# Designing a minibinder against D,D-heptose 1,7-bisphosphate phosphatase

The target is bacterial D,D-heptose 1,7-bisphosphate phosphatase.

Target sequence: MASRCILLDRDGTIIFDKHYLHDPDGVELLPGAAKALRRLQDMGFSLAVLSNQSGVGRGYYTEASVIACNERLAELLARHGVLLDGVFFCPHAPEDACDCRKPKLGLMDQAIHALGFDPAKSFMIGDKYADMGVGRAAGTTTLLVRTGKGAEHEERCQGLADYVVDDLQAAADMIQSLEDS

Starting binder: QEEDLERFFRRLLRRLKRRYRSSGEKTKDWRYYLARYALKILLSYLKSFAKSPEEYRRLKKRYSKRIMFFVKLL

The predicted pose of the binder on its target:
Amino acid sequence: MASRCILLDRDGTIIFDKHYLHDPDGVELLPGAAKALRRLQDMGFSLAVLSNQSGVGRGYYTEASVIACNERLAELLARHGVLLDGVFFCPHAPEDACDCRKPKLGLMDQAIHALGFDPAKSFMIGDKYADMGVGRAAGTTTLLVRTGKGAEHEERCQGLADYVVDDLQAAADMIQSLEDS
Amino acid sequence: QEEDLERFFRRLLRRLKRRYRSSGEKTKDWRYYLARYALKILLSYLKSFAKSPEEYRRLKKRYSKRIMFFVKLL
């Protein structure tokens, strides 16, 4: 059975981008992010995080640190009744020539395999060029948020982002509008 | 409502089962890790869901037992 998913970047989209975040105590939700995700969950979407975590490949922190931060994120979202259905990350440095670092499709393919959603009925929300690239390559509708690095990346995302919105709340508004039409 | 809590809980169990099946590890230590992880997630939701300390304690006891039972059956 095909389902619908919201694919999400983590840093700069759901949480404040803190450059090589490795301490779970530093995980901090952006204003309105949990409420927006709760709205999307209530609309019937599954929720998945796809994140590039190059600090692992660069030796700045471990995969265990990434997992601990993602567990902290899950705890924070659970306070709002939000459950992430999947969390997928790429640990490679850009130089490692892997298949999973966004905008390559490896993380998206992992999410589809695990969750069974239809990309054509799904959305990719992120604050970076790589998010728009992977979303477009997979056939999702792409939304660039201006939080995090989104304002910086907006020009680069022309032709890749289907919509540009201010934040995750505005992304939820846009998706609701699109689903209602 | 408790229907929302039950829905959240069933999603949590499905995610737990997926993590168990996708790992190469089938040890008792891994199952206990998954149980502790699920409990932390559940308790985070119960803190905002429960309307009183008594309701929190009652729901915590009931759902913790359900998590432990589920994990033993993996």

Every structure and binding outcome here comes from computation rather than experiment.

## Variant 1

Q: Where does a binder with R to H at position 11 and Y to V at position 33 land relative to the starting design, our first incumbent?

A: Far below it, by prediction. In the incumbent, R11 on the first helix rests against target Q41 and L83, while Y33 on the second hydrogen-bonds to target E71. The variant cannot be placed reliably. Both replacements are shorter and may not reach those partners.

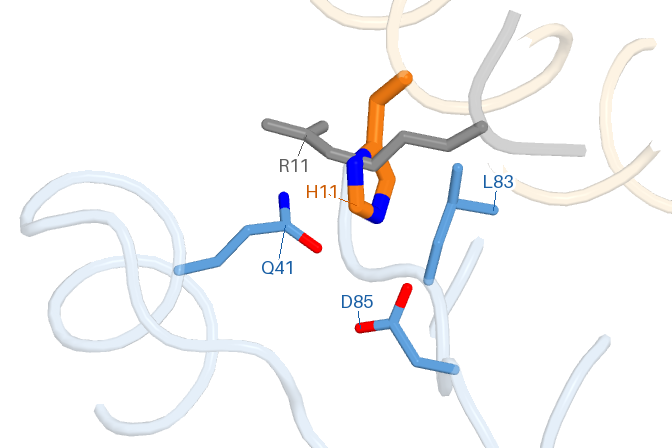
R to H at position 11, with the old side chain gray, the new one orange, and target Q41, L83 and D85 blue. Here and below, any dashes link polar atoms that lie close in one sampled model; the text goes by what most predictions agree on, which may be fewer bonds.

## Variant 2

Q: Does combining R to H at position 11, K to R at position 40 and I to M at position 41 help or hurt?

A: It hurts predicted binding badly. The incumbent's K40 forms a salt bridge with target E75, and its I41 lies against target A74 and E75. Their replacements preserve charge and hydrophobicity, yet no convincing complex forms. H11, shared with variant 1, is a suspect but is not isolated.

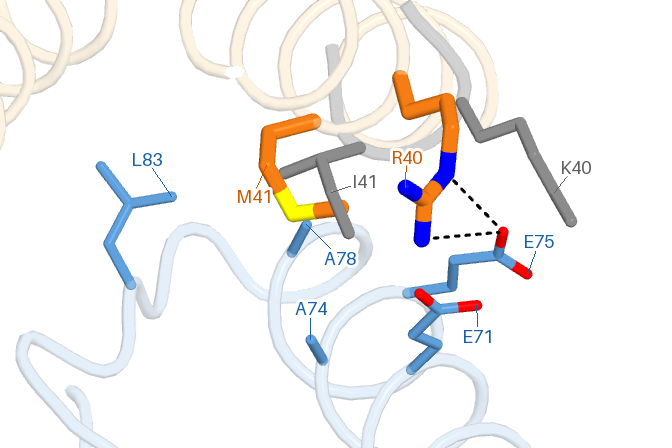
I to M at position 41 and K to R at position 40, near target A74 and E75.

## Variant 3

Q: Should F to T at position 8 and K to N at position 40 go forward?

A: No; they are predicted to undermine binding severely. Binder F8 covers target A78, G81 and L83, a patch suited to a broad nonpolar ring. Threonine offers less surface, and neutral asparagine cannot form the salt bridge to target E75. Either loss could explain why the variant finds no definite placement.

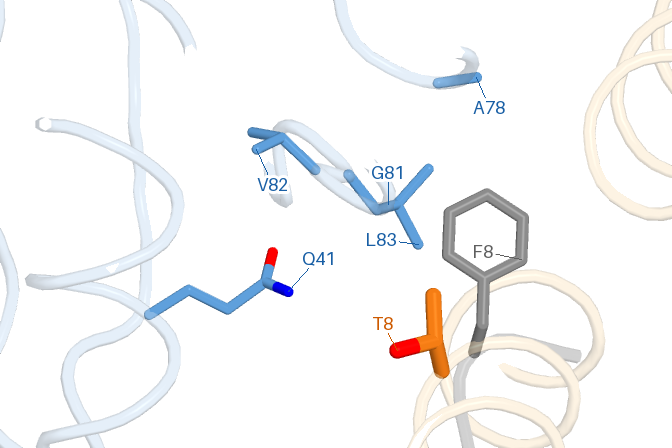
F to T at position 8, overlaid on the incumbent's pose beside target A78, G81 and L83.

## Variant 4

Q: Where do R to L at position 11, R to I at position 18 and S to M at position 44 leave the design?

A: Far below the incumbent in predicted binding, with no trustworthy pose. Binder R18 normally hydrogen-bonds to the backbone of target D85, which an isoleucine side chain cannot do. Binder S44 sits against target E75, where methionine might be crowded, and leucine shortens the reach of position 11.

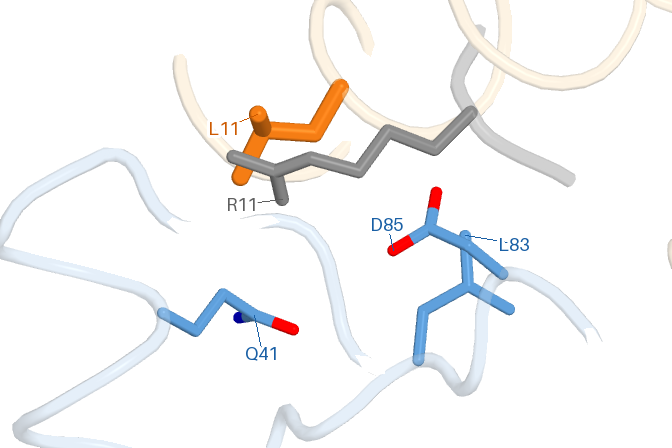
R to L at position 11, near target Q41, L83 and D85.

## Variant 5

Q: Do Y to W at position 33 and Y to N at position 45 help or hurt?

A: They hurt greatly in the model, which no longer settles on a complex. Tryptophan lacks the hydroxyl available for bonding to target E71. Small, polar asparagine probably cannot replace the ring that binder Y45 lays over target A78 and G81.

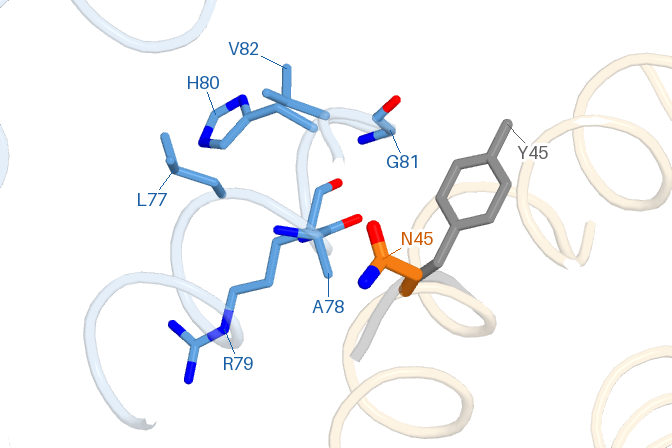
Y to N at position 45, overlaid on the incumbent's pose near target A78 and G81.

## Variant 6

Q: Should I to L at position 41 and S to G at position 48 go forward?

A: Yes; they are predicted to boost binding, and this variant becomes the incumbent. Binder L41 keeps the contacts with target A74 and E75 and adds A78, suggesting that leucine's shape fits this helix better. G48 gives up serine's hydrogen bond to the backbone of target R79. Elsewhere, binder R15 gains a salt bridge with target D85, and binder S44 bonds to the backbone of target E75. Neither change can take sole credit.

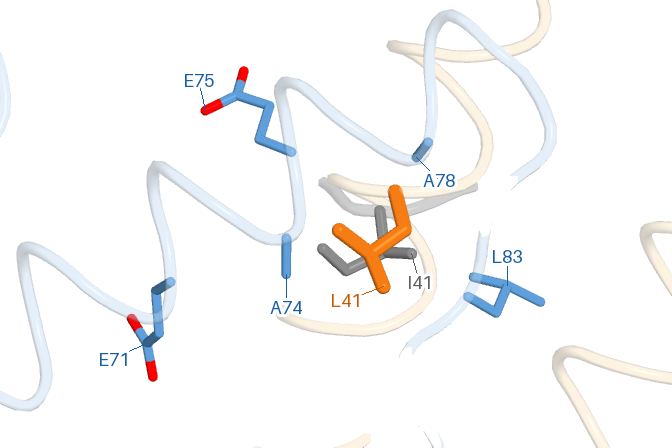
I to L at position 41, near target A74, E75 and A78.

## Variant 7

Q: Where does the variant with Y to L at position 37 and L to F at position 41 land?

A: Far below the incumbent, as modelled. Binder L37 loses tyrosine's contact with target E71, and binder F41 trades target E75 for L83. The hydrogen bonds from binder Y33 and S44 disappear, binder R18 leaves target L115, and binder K47 approaches the like-charged target R79. The altered bulk may shift the whole binder.

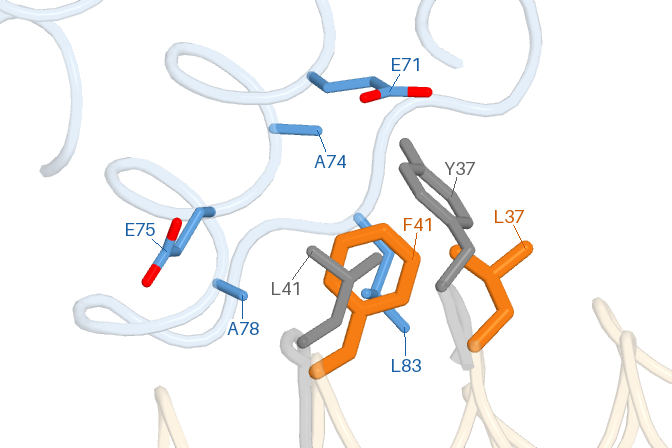
L to F at position 41 and Y to L at position 37, near target E71, A74, A78 and L83.

## Variant 8

Q: Do L to I at position 12, R to K at position 18 and R to Y at position 19 help or hurt?

A: They hurt predicted binding sharply, leaving the pose uncertain. In the incumbent, L12 touches target L83, R18 pairs with target D85 and leans on target L115, and R19 has no lasting partner. The two interface changes are conservative, so exact shape may matter, but the contacts do not identify the cause.

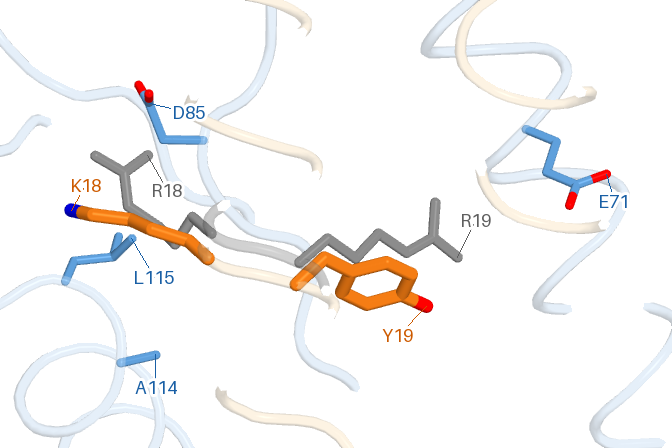
R to K at position 18 and R to Y at position 19, with target D85, A114 and L115.

## Variant 9

Q: Should R to L at position 19 and K to F at position 40 be adopted?

A: No; binding is expected to be much weaker, and no dependable complex emerges. Binder R19 has no steady contact to lose, so suspicion falls on position 40, where a nonpolar ring replaces a positive side chain beside acidic target E75.

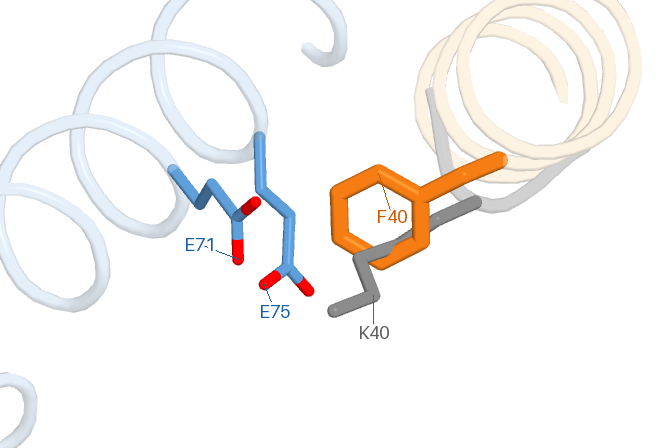
K to F at position 40, near target E71 and E75.

## Variant 10

Q: Where do R to H at position 11 and R to F at position 18 place the design?

A: Far below the incumbent, by prediction. Binder R11 hydrogen-bonds to target Q41, and binder R18 forms a salt bridge with target D85. The variant has no clear docking position, perhaps because it removes two long, positive side chains near that aspartate.

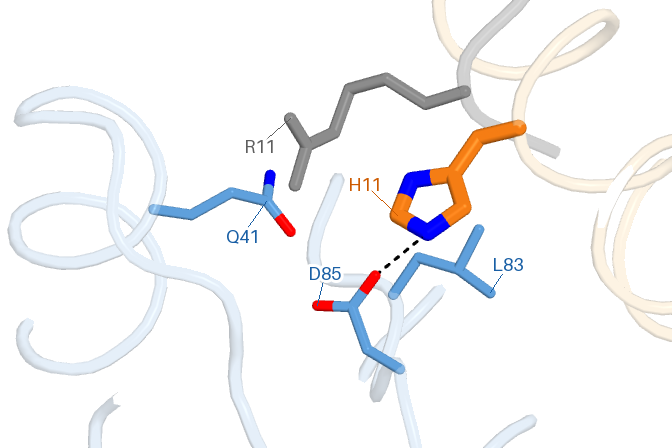
R to H at position 11, beside target Q41, L83 and D85.

## Variant 11

Q: Do R to V at position 15, K to E at position 40 and Y to F at position 45 help or hurt?

A: They hurt heavily in the prediction, which yields no reliable arrangement. Valine cannot keep binder R15's salt bridge with target D85, and phenylalanine drops the hydroxyl from a ring beside target G81. Binder E40 would put negative charge next to target E75, making repulsion a plausible contributor.

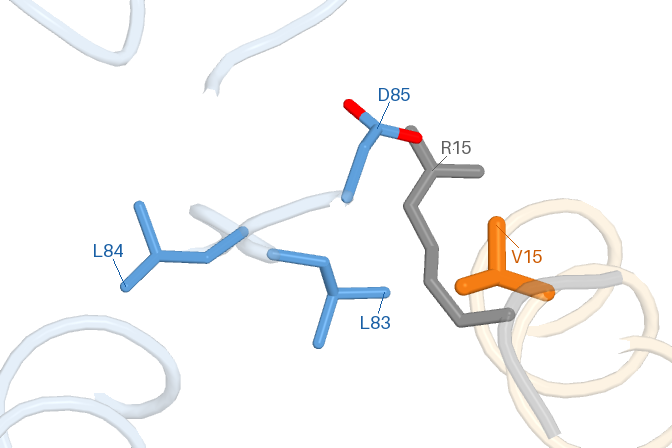
R to V at position 15, overlaid on the incumbent's pose near target L83, L84 and D85.

## Variant 12

Q: Should R to L at position 11, L to V at position 12 and S to A at position 44 go forward?

A: No; predicted binding falls steeply. Binder L11 and A44 still touch target Q41 and E75, respectively, but lose their hydrogen bonds. Binder V12 only grazes target L83, and binder F8 loses that leucine altogether, suggesting a loosened hydrophobic center. Binder R18 and Y37 also lose packing, and binder K47 nears positive target R79. A new salt bridge from binder K40 to target E71 does not compensate.

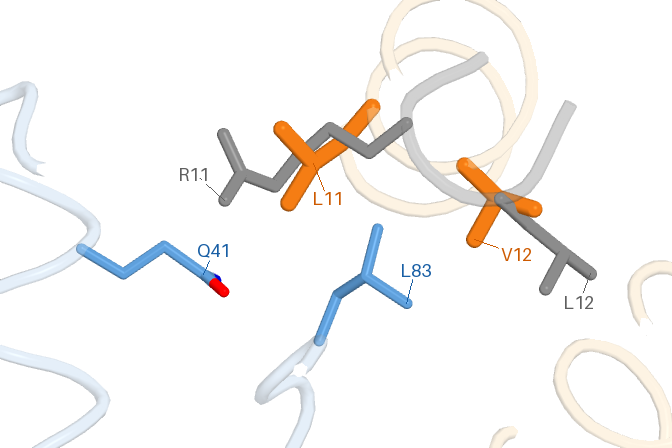
R to L at position 11 and L to V at position 12, near target Q41 and L83.

## Variant 13

Q: Where does the variant with R to I at position 15, S to N at position 22 and K to E at position 51 land?

A: Above the incumbent in predicted binding, so all three changes carry forward. Binder I15 gives up a salt bridge but stays against target L83 and D85. Binder N22 hydrogen-bonds to the backbone of target A114, where serine has no steady contact, while binder E51 remains unengaged in a loop. Binder R11 also gains a bond to the backbone of target F45, and binder L41 reaches target L83. Better burial of that leucine and the added hydrogen bonds may both contribute.

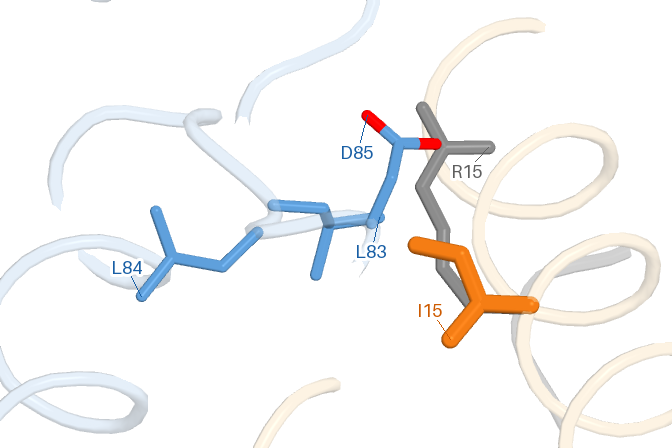
R to I at position 15, near target L83, L84 and D85.

## Variant 14

Q: Do Q to G at position 1, R to A at position 7 and S to A at position 44 help or hurt?

A: Neither; predicted binding is about the same, and the incumbent stays. Positions 1 and 7 have no steady target contact before or after. Binder A44 loses the backbone hydrogen bond and merely brushes target E75, A78 and R79. That bond seems dispensable, which points toward positions 11 and 12 as the trouble in variant 12.

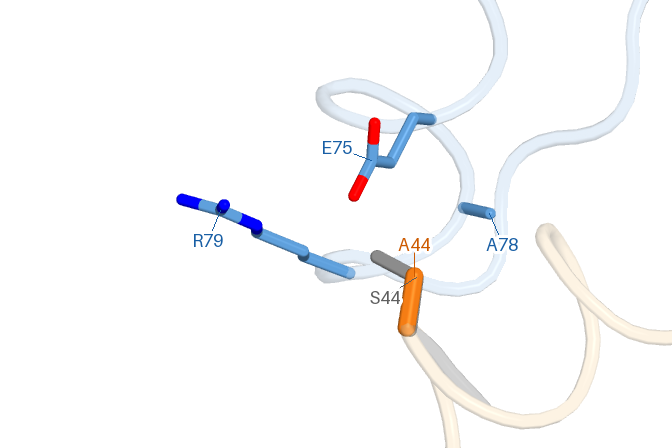
S to A at position 44, near target E75, A78 and R79.

## Variant 15

Q: Should N to W at position 22 and Y to E at position 45 be adopted?

A: No; they are predicted to weaken binding drastically, leaving no credible pose. Bulky tryptophan may not reproduce asparagine's bond to target A114. Glutamate puts a charge where tyrosine covers target A78 and G81, probably a poor match for that nonpolar surface.

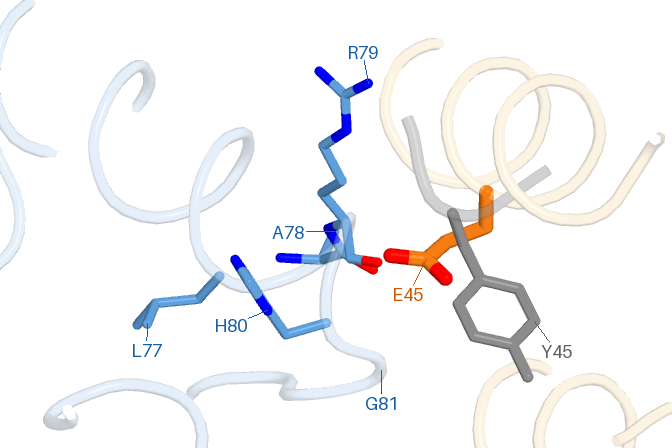
Y to E at position 45, overlaid on the incumbent's pose near target A78, R79 and G81.

## Variant 16

Q: Where do R to M at position 11 and Y to H at position 45 leave the design?

A: Far below the incumbent, as computed, with its placement unresolved. Binder R11 now hydrogen-bonds to target Q41 and the backbone of target F45, and forms a salt bridge with target D85. Methionine could mimic its packing but not this polar network. Histidine's smaller, more polar ring may also cover target A78 and G81 less well.

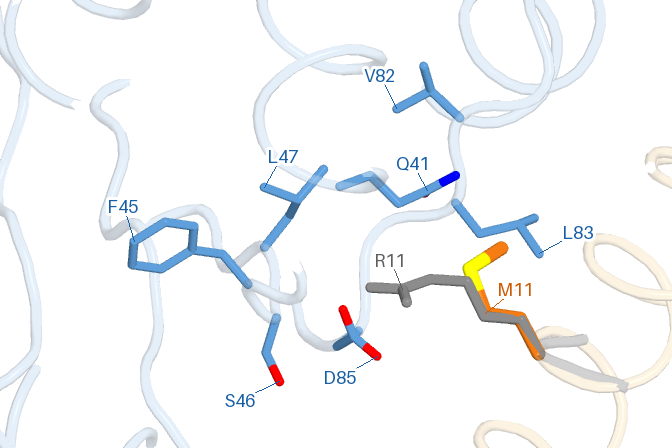
R to M at position 11, overlaid on the incumbent's pose near target Q41, F45, L83 and D85.

## Variant 17

Q: Do I to V at position 15 and R to M at position 18 help or hurt?

A: Neither, by prediction, so the incumbent stays. Binder V15 only skims target L83, L84 and D85. Binder M18 loses the salt bridge to target D85 but keeps target L115 and adds target M1. Binder N22 gains packing against target A114, while binder K47 nears like-charged target R79. The new packing may offset the losses.

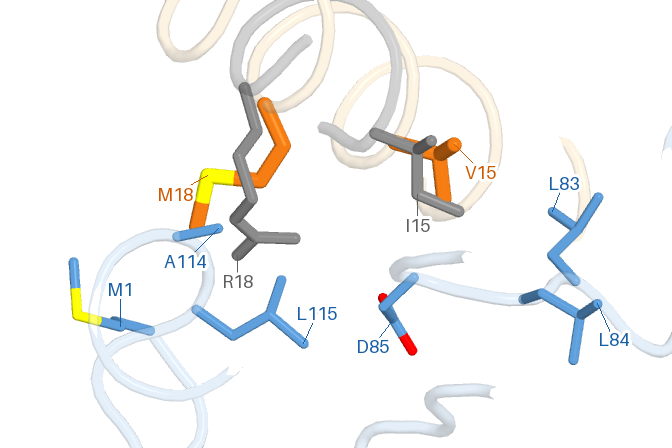
R to M at position 18 and I to V at position 15, near target M1, L83, D85 and L115.

## What the target wants

The best design is variant 13, predicted to bind far better than the start. It carries I15, N22, L41, G48 and E51.

Final binder: QEEDLERFFRRLLRILKRRYRNSGEKTKDWRYYLARYALKLLLSYLKGFAESPEEYRRLKKRYSKRIMFFVKLL

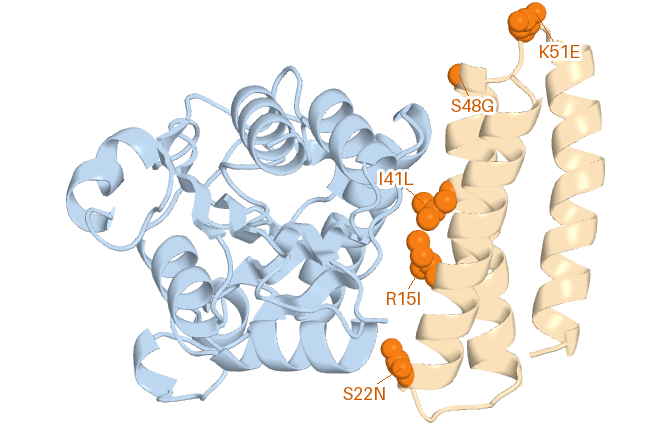
The final complex, with the target pale blue, the binder pale orange and side chains that differ from the start as orange spheres.

The predictions favor nonpolar cover over target A74, A78, G81 and L83, supplied by aromatic F8 and Y45 and aliphatic L12, I15 and L41 on the binder. Polar contacts surround this center. Binder R11 engages target Q41, F45 and D85, and binder N22 reaches the backbone of target A114. Binder Y33 and Y37 meet target E71, and binder K40 lies against target E75.

There appears to be room for alanine at binder position 44, and for valine at 15 together with methionine at 18. The predictions argue against replacing binder R11, K40 or Y45, shrinking its F8, L12, Y33 or Y37, or putting a ring at position 41. Because every variant combines changes, these preferences for single positions remain inferences.